# Substitutions in an antibody against a DUF2007 protein

A lone tryptophan, set in a strand, marked the site studied on a bacterial DUF2007 domain-containing protein. The binder was an antibody Fv.

Target sequence: MIQIYSTRLMVEADVIKSILEDNGIRCVLWDSRIGTVYPVIQIRVMVEDEDFEKAEKIIEDYQRENKKNEDGEQINN

Starting antibody: VH: EVQLVESGGGLVQPGRSLTLSCGASGFIFRGYDMHWVRQAPGKGLEWVSGIESGGRDTGYADSVKGRFIISRDNAKNSLYLHMRSLTAEDTALYYCAKEEVFKDSIDPVIDYWGQGTLVTVSS VL: QSVLTQPPSVSAAPGQKVAISCSGSTSNIGDYGVSWYQQFPGTAPKLLLYDNNKRPSGIPDRFSGSKSGTSATLGITGLQTGDEAVYFCSTLDGDLGTVLFGGGTKLTVL

The predicted pose of the binder on its target:
């Protein structure tokens, strides 16, 4: 499985997962085990390798439509 | 087919710096966490460093923390290890390694290794 | 310094079986799946098992694995001379935030 997205916010991870599943893309949420400091845990959205390009395009379209909410989508300390 | 090709190894004096490179092909590089693992001559494997697929998070073994910096350039399908303040204890074959998360597992594992590039730190 | 402990060497005759142990702690083998690697002289390690007992495609079923508590075991049956290699265990460590490797076990097939 391949990572398509990461966030610290479970609610954002659930939204991304729901959008991908509504488009027929199986995905799994997974926490990062290689990090620098607890409690800074990344939630990784993982997809099948064959779905990567389709999923990437869906995420890009989602991010473009939500430009005013841009700071909440990425890993920050 | 997955291919990982390391380069940049060589003979260096103690206290000097060296940068290793790894060129990747045969998989979507930007979607995978990557690692450096080293093997001293006649010794076992030692994990050195790892980097998240987007380059947003990194990890280091205590033995290299503060001296080594891992980085990646996803546009060039390249992984790097910047090594400073080298000592004889850093002498090893350095492997570029790809992480995988299998569908039937929750834990990541290294599934492919390059052939390695030799770093020798000696006077 | 947390390490995974393996016997330095094991040996058996062709056609026999061996077990290679890997001892760790609660923060590593206790909490995380164990992987095993095969390394022939002068070559890179190759993934043999993941998540304690799962085989990637192309690995024959005479390679098996198990975990109990903080110890893991690689089992090899029907030994062949081509199985002579060094075998490493590996797992994550949740206290260190790192990947650990065992010291390696050299298998000799006599």
């Amino acid at each position: 499985m391949i990572q398509i997205y990461s966030t610290r916010l479970m609610v954002e991870a659930d939204v991304i997962k729901s959008i991908l599943e509504d488009n027929g893309i199986r995905c799994v949420l997974w926490d990062s085990r290689i990090g620098t400091v607890y409690p800074v845990i990344q939630i990784r959205v993982m997809v099948e390798d064959e779905d990567f390009e389709k999923a990437e395009k869906i995420i890009e379209d989602y991010q473009r439509e939500n430009k005013k909410n841009e700071d909440g989508e990425q890993i920050n300390n | 087919e997955v291919q990982l090709v390391e380069s940049g190894g060589g003979l260096v004096q103690p206290g000097r710096s060296l940068t290793l490179s790894c060129g990747a092909s045969g998989f979507i590089f930007r979607g995978y966490d990557m690692h450096w693992v080293r093997q001293a001559p006649g010794k076992g494997l030692e994990w050195v460093s790892g980097i998240e697929s987007g380059g947003r998070d990194t990890g280091y073994a205590d033995s290299v923390k503060g001296r080594f910096i891992i980085s990646r350039d996803n546009a060039k399908n390249s992984l790097y290890l910047h090594m400073r303040s080298l000592t004889a204890e850093d002498t090893a074959l350095y492997y570029c390694a790809k992480e995988e998360v299998f569908k039937d597992s929750i834990d990541p594992v290294i599934d492919y290794w390059g052939q390695g590039t030799l770093v020798t730190v000696s006077s | 310094q947390s390490v995974l402990t393996q016997p330095p060497s094991v040996s058996a005759a062709p056609g026999q079986k061996v077990a290679i142990s890997c001892s760790g702690s609660t923060s590593n083998i206790g909490d995380y799946g164990v992987s095993w690697y095969q390394q022939f002289p002068g070559t890179a390690p190759k993934l043999l098992l993941y998540d304690n007992n799962k085989r990637p495609s192309g690995i024959p079923d005479r390679f098996s694995g198990s975990k109990s508590g903080t110890s893991a075991t690689l089992g090899i049956t029907g030994l062949q001379t081509g199985d002579e290699a060094v075998y490493f265990c590996s797992t994550l460590d949740g206290d260190l935030g790192t990947v650990l490797f065992g010291g390696g076990t050299k298998l000799t097939v006599l």

All structures and binding effects described here were computed, and none was measured. Numbering runs sequentially along each chain, and antibody residues are labelled heavy or light. Each mutant was built on and compared with the template, meaning the best design so far, and only improvements were carried forward.

## Heavy Gly59Asp

Heavy Gly59Asp seemed to leave predicted affinity where it was. The CDR-H2 glycine had no steady contact, and aspartate only grazed target Ile34, Gly35 and Thr36, apparently finding no partner for its charge.

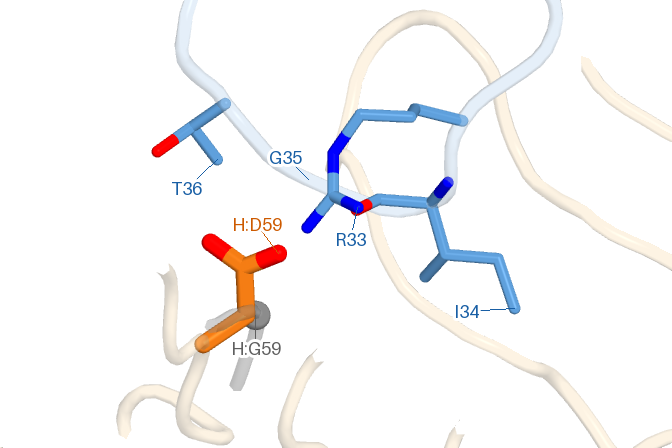
Heavy Gly59Asp, with the old residue gray, the new one orange, and target Ile34, Gly35 and Thr36 blue. These views use one predicted model apiece and draw its polar contacts as dashes; the description keeps to bonds found in a majority of the models.

## Heavy Asp33Glu and light Tyr32Trp

Adding heavy Asp33Glu and light Tyr32Trp was expected to make little difference to binding. In CDR-H1, the longer acid kept the salt bridge to target Arg44 and reached Ile34. In CDR-L1, tryptophan lost the tyrosine's contact with target Arg33. Gain and loss may have cancelled.

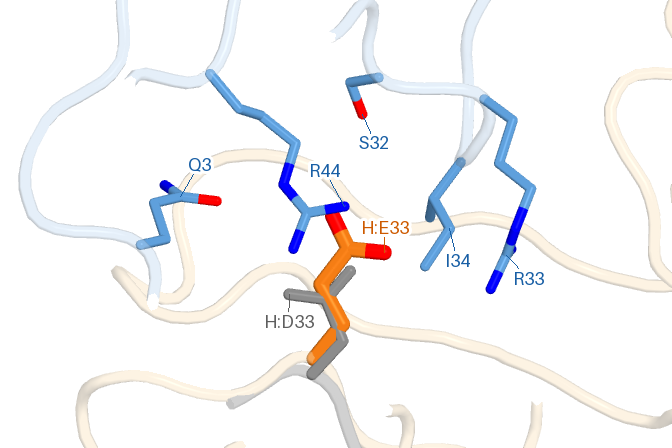
Heavy Asp33Glu with target Ile34 and Arg44.

## Heavy Glu52Thr and Val101Ile

With heavy Glu52Thr and Val101Ile, computed affinity was similar to the template's. Threonine traded a hydrogen bond to target Gln3 for contact with Ile34. Isoleucine, in CDR-H3, stayed against target Trp30 and met Arg44, but lost valine's Met46 contact and backbone bond to Met1. The pose shifted, and heavy Lys103 left target Met1 and Glu48 for Trp30.

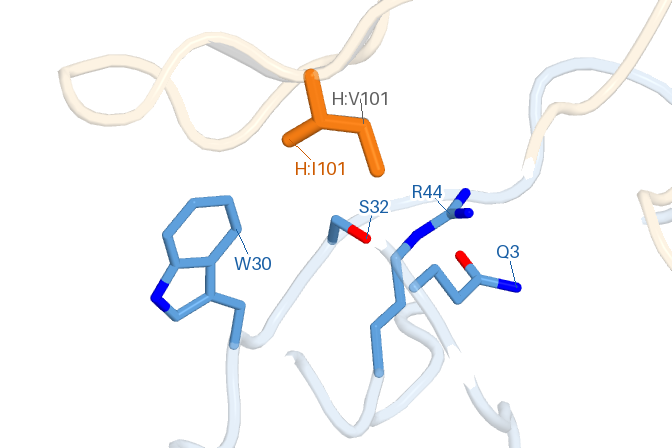
Heavy Val101Ile with target Trp30 and Arg44, the old binder laid onto the new pose.

## Heavy Ile28Pro

In simulations, the heavy Ile28Pro mutant was predicted to bind less favorably than the template. The CDR-H1 isoleucine had rested against target Ile2 and Phe52. Proline may have reduced that hydrophobic cover or bent the loop, but the mutant could not be placed reliably.

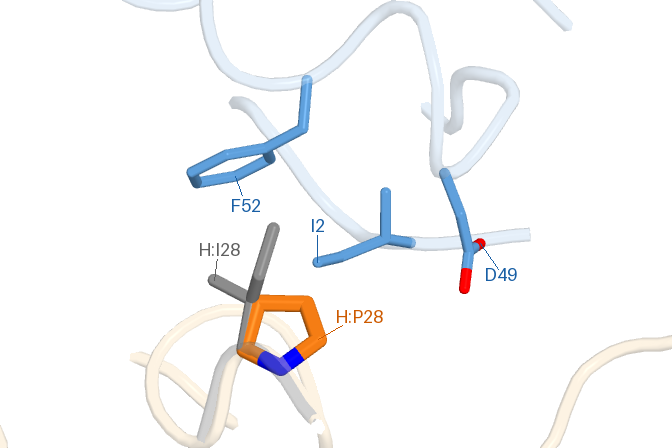
Heavy Ile28Pro laid onto the earlier pose, with target Ile2 and Phe52.

## Heavy Asp33His

The heavy Asp33His mutant showed essentially unchanged predicted binding. Histidine gave up the salt bridge to target Arg44 but lay against that arginine, suggesting that packing could stand in for the charge pair.

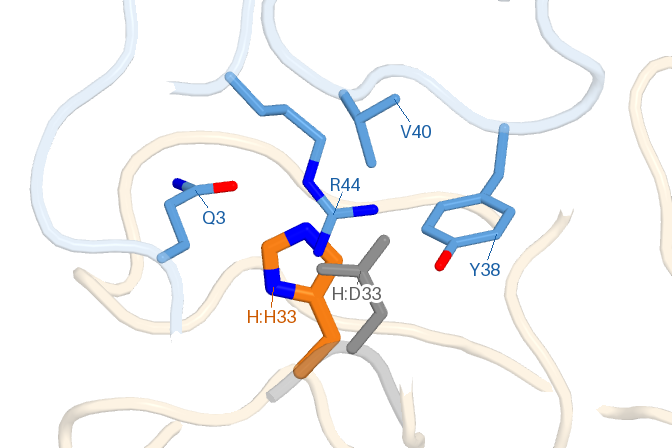
Heavy Asp33His with target Tyr38 and Arg44.

## Heavy Gly31Asp

Heavy Gly31Asp appeared to lower predicted affinity. The CDR-H1 glycine had formed a backbone-to-backbone hydrogen bond with target Gln3. A side chain might hinder so close an approach, although no dependable pose emerged to confirm it.

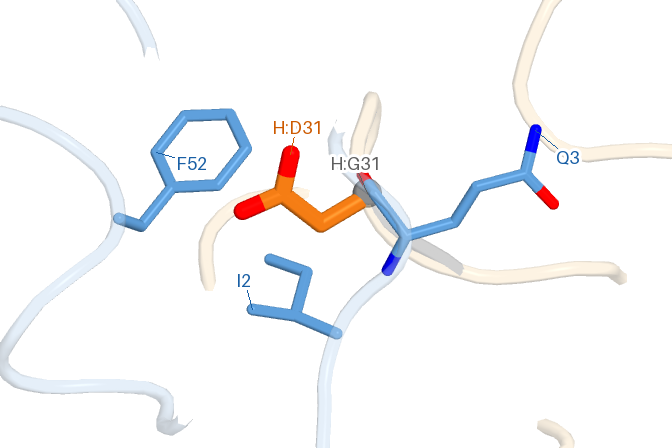
Heavy Gly31Asp laid onto the earlier pose, with target Ile2, Gln3 and Phe52.

## Heavy Arg30Ser

Introducing heavy Arg30Ser was predicted to weaken binding. Arginine had both leaned on target Phe52 and formed a salt bridge with Glu56 in the same helix. Serine was probably too short for either role, though the mutant's placement was uncertain.

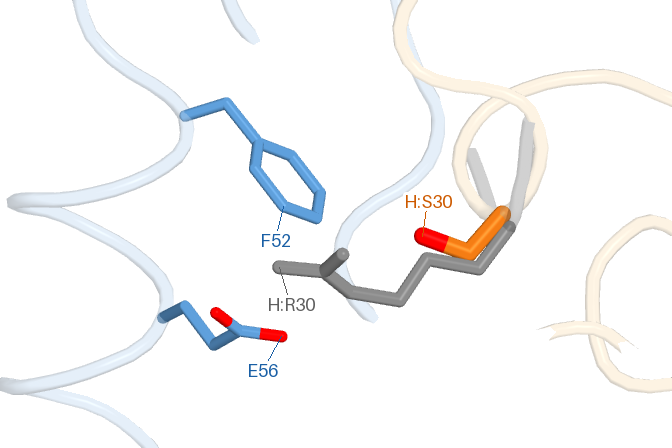
Heavy Arg30Ser laid onto the earlier pose, with target Phe52 and Glu56.

## Heavy Gly31Phe

For heavy Gly31Phe, computed affinity fell below the template's. The modelling yielded no trustworthy complex. Since an acid and an aromatic ring both fared worse, glycine's small size or backbone freedom likely mattered beside target Gln3.

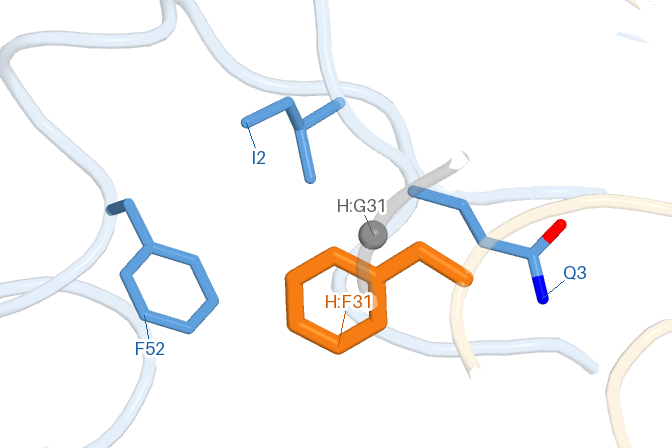
Heavy Gly31Phe with target Ile2, Gln3 and Phe52.

## Heavy Arg56Asn

The modelled heavy Arg56Asn mutant bound about as favorably as the template. This CDR-H2 position lost its hydrogen bond to target Ser6 and merely brushed Gln42, while heavy Asp107 lost its salt bridge to target Arg33. The contacts did not explain why these losses were tolerated.

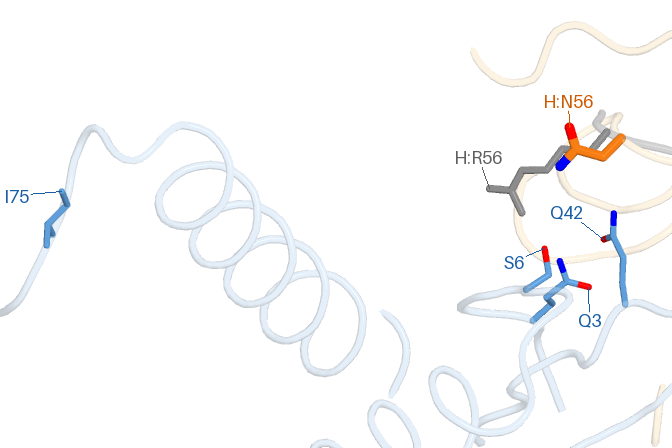
Heavy Arg56Asn with target Ser6 and Gln42.

## Heavy Asp33Arg

The heavy Asp33Arg mutant showed reduced predicted binding. Its pose was unresolved, but repulsion from target Arg44, the aspartate's former partner, was plausible. That would also fit the tolerance of glutamate and of mostly neutral histidine.

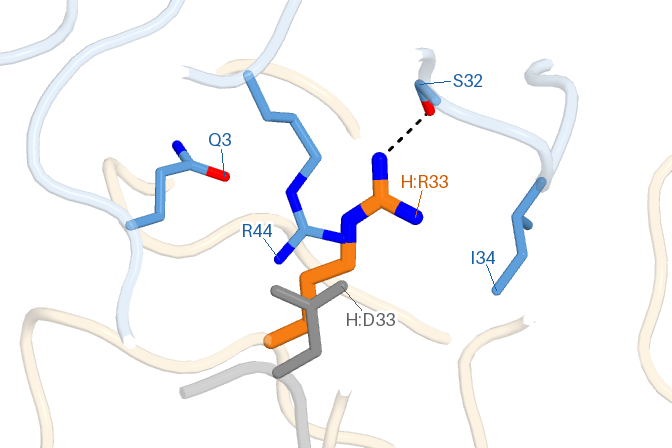
Heavy Asp33Arg with target Ile34 and Arg44.

## Heavy Asp57Leu and Ile106Pro

Together, heavy Asp57Leu and Ile106Pro left predicted affinity far higher, and both entered the template. In CDR-H2, aspartate had hydrogen-bonded to target Gln42, whereas leucine nestled against Tyr38, Val40 and Gln42, a loop surface that apparently suited a nonpolar partner. Heavy Ile51 and Glu52 also gained backbone hydrogen bonds to target Tyr38.

In CDR-H3, isoleucine had only skimmed target Trp30 and Arg33. Proline's backbone accepted a hydrogen bond from that tryptophan, perhaps helped by a stiffer loop. Neither substitution could be credited alone.

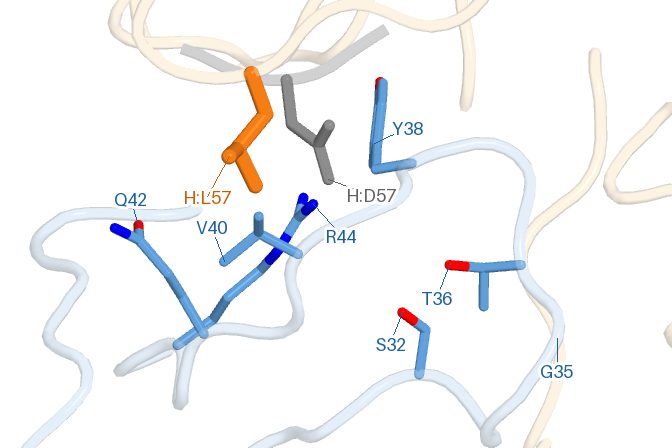
Heavy Asp57Leu with target Tyr38, Val40 and Gln42.

## Heavy Leu57Phe and light Leu92Thr

Adding heavy Leu57Phe and light Leu92Thr was expected to weaken binding. Phenylalanine retained leucine's partners, target Tyr38, Val40 and Gln42, while the CDR-L3 position swapped a faint contact with target Val37 for one with Thr36. These similar contacts left the cause unclear.

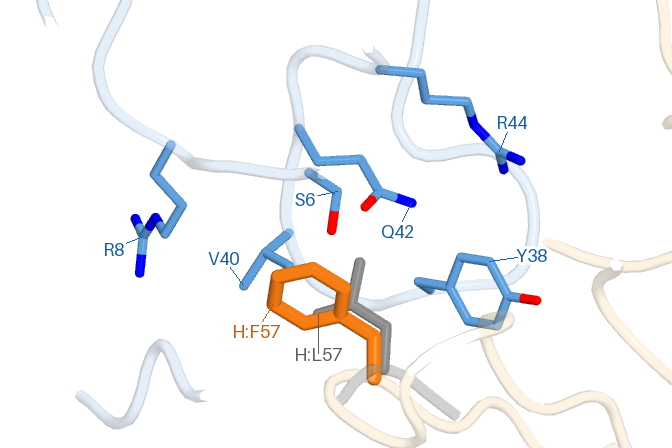
Heavy Leu57Phe with target Tyr38, Val40 and Gln42.

## Heavy Leu57Arg

With heavy Leu57Arg, computed affinity was far below the template's. Arginine still touched target Tyr38 and Gln42, even hydrogen-bonding to the latter, but lost Val40. The new bond probably could not repay the cost of putting a charge against a largely hydrophobic patch.

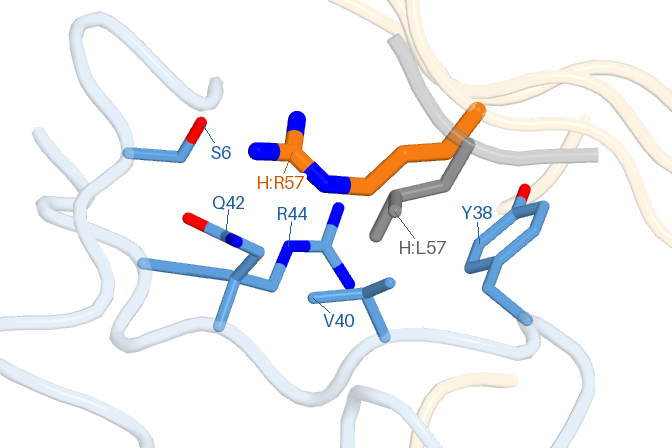
Heavy Leu57Arg with target Tyr38, Val40 and Gln42.

## Heavy Glu100Arg

In simulations, the heavy Glu100Arg mutant was predicted to bind far less favorably. The CDR-H3 glutamate had hydrogen-bonded to the backbone of target Met1, while arginine found no lasting partner. Hydrogen bonds from heavy Val101 to target Met1 and from heavy Tyr32 to target Asp49 also vanished, suggesting that the acid had held its neighbors in place around the target's amino terminus.

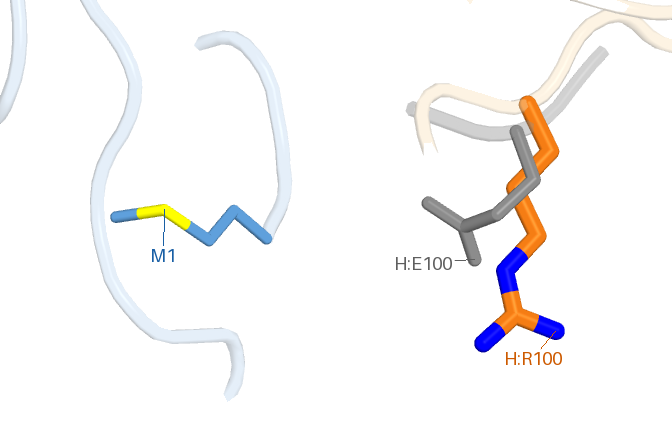
Heavy Glu100Arg with target Met1.

## Light Gly97Asn

The light Gly97Asn mutant showed reduced predicted binding. This CDR-L3 position remained in marginal contact with target Thr36 and Val37 and now brushed Tyr38, while light Tyr32 gained a hydrogen bond to the backbone of target Gly35. Nothing in these contacts accounted for the decline.

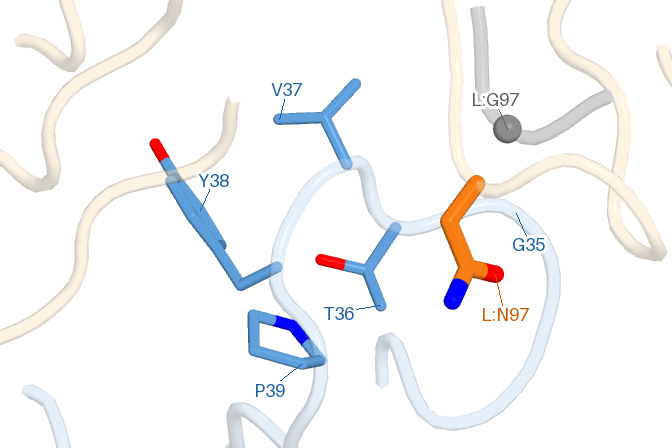
Light Gly97Asn with target Thr36, Val37 and Tyr38.

## Heavy Lys103Glu

Heavy Lys103Glu appeared to raise predicted affinity and joined the template. The CDR-H3 charge reversal preserved contact with target Met1 and moved the salt bridge from target Glu48 to Arg26. The new pairing seemingly outweighed any repulsion from target Glu48, which remained close.

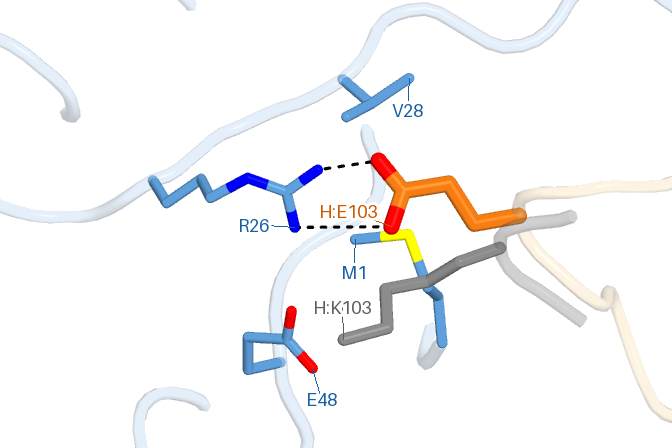
Heavy Lys103Glu with target Met1, Arg26 and Glu48.

## Heavy Asp33Asn and Leu57Asp

Combining heavy Asp33Asn and Leu57Asp was predicted to make binding far weaker. Asparagine lost the salt bridge to target Arg44 and the hydrogen bond and packing with Tyr38. Heavy Asp57 abandoned leucine's patch for a salt bridge with target Arg8. The pose shifted, creating some contacts but breaking CDR-H1 hydrogen bonds to target Gln3 and Asp49. Either substitution, or both, could have been responsible.

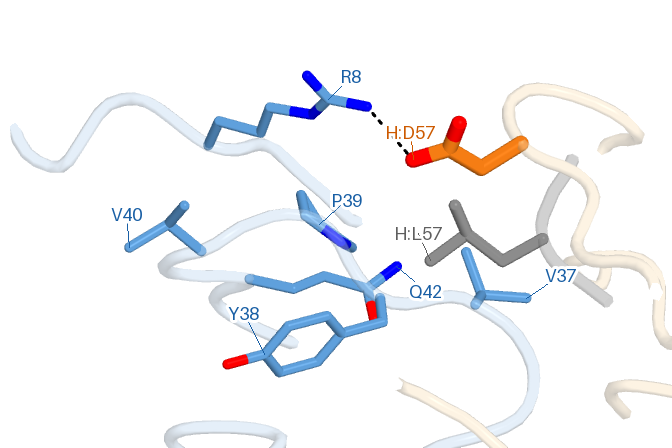
Heavy Leu57Asp with target Arg8, Tyr38, Val40 and Gln42.

## Heavy Val101Phe

For heavy Val101Phe, computed affinity exceeded the template's, and the substitution was kept. Phenylalanine preserved valine's backbone bond to target Met1 and its contacts with Trp30 and Met46, and also packed against Met1. The ring probably filled this hydrophobic surface more fully. Elsewhere, heavy Glu103 reached target Val28 and heavy Pro106 regained a lapsed bond to target Trp30, while heavy Glu99 lost its salt bridge to target Arg44.

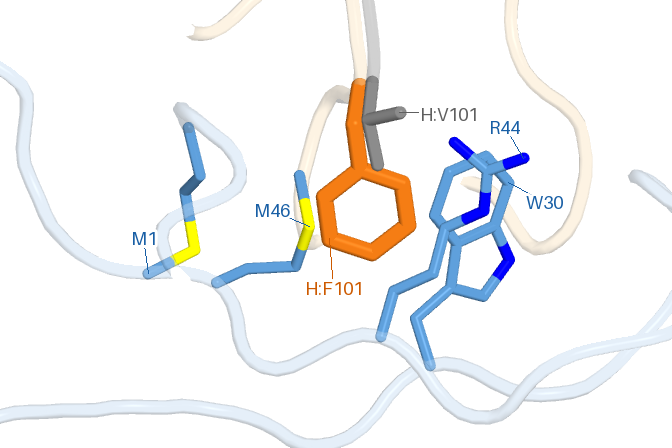
Heavy Val101Phe with target Met1, Trp30 and Met46.

## The resulting antibody

The best design carried heavy Asp57Leu, Val101Phe, Lys103Glu and Ile106Pro. Its predicted binding was far better than the starting antibody's, and its interface was modelled with confidence.

Final antibody: VH: EVQLVESGGGLVQPGRSLTLSCGASGFIFRGYDMHWVRQAPGKGLEWVSGIESGGRLTGYADSVKGRFIISRDNAKNSLYLHMRSLTAEDTALYYCAKEEFFEDSPDPVIDYWGQGTLVTVSS VL: QSVLTQPPSVSAAPGQKVAISCSGSTSNIGDYGVSWYQQFPGTAPKLLLYDNNKRPSGIPDRFSGSKSGTSATLGITGLQTGDEAVYFCSTLDGDLGTVLFGGGTKLTVL

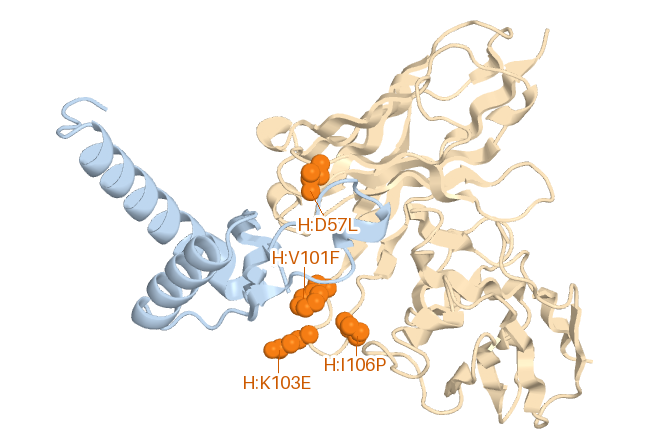
The whole final complex, with the target pale blue, the binder pale orange and side chains that differ from the start as orange spheres.

## What the target wanted

The predictions favored hydrophobic side chains at two patches: leucine at heavy 57 against the target's Tyr38 loop, and phenylalanine at heavy 101 against target Met1, Trp30 and Met46. Heavy Pro106 also engaged that tryptophan, though it was never tested alone.

Around these patches they favored acids, with heavy Glu100 at the backbone of target Met1 and heavy Glu103 beside target Arg26. Heavy Asp33 remained paired with target Arg44, although glutamate and histidine were tolerated in the starting antibody. CDR-H1 was best left with heavy Ile28 and Arg30 against target Phe52, and heavy Gly31 beside target Gln3.

The predictions disfavored arginine at heavy 33, 57 and 100, as well as the tested replacements of glycine at heavy 31 and light 97. A new hydrogen bond or salt bridge did not by itself signal progress: the favored mutants added contacts while keeping the overall pose.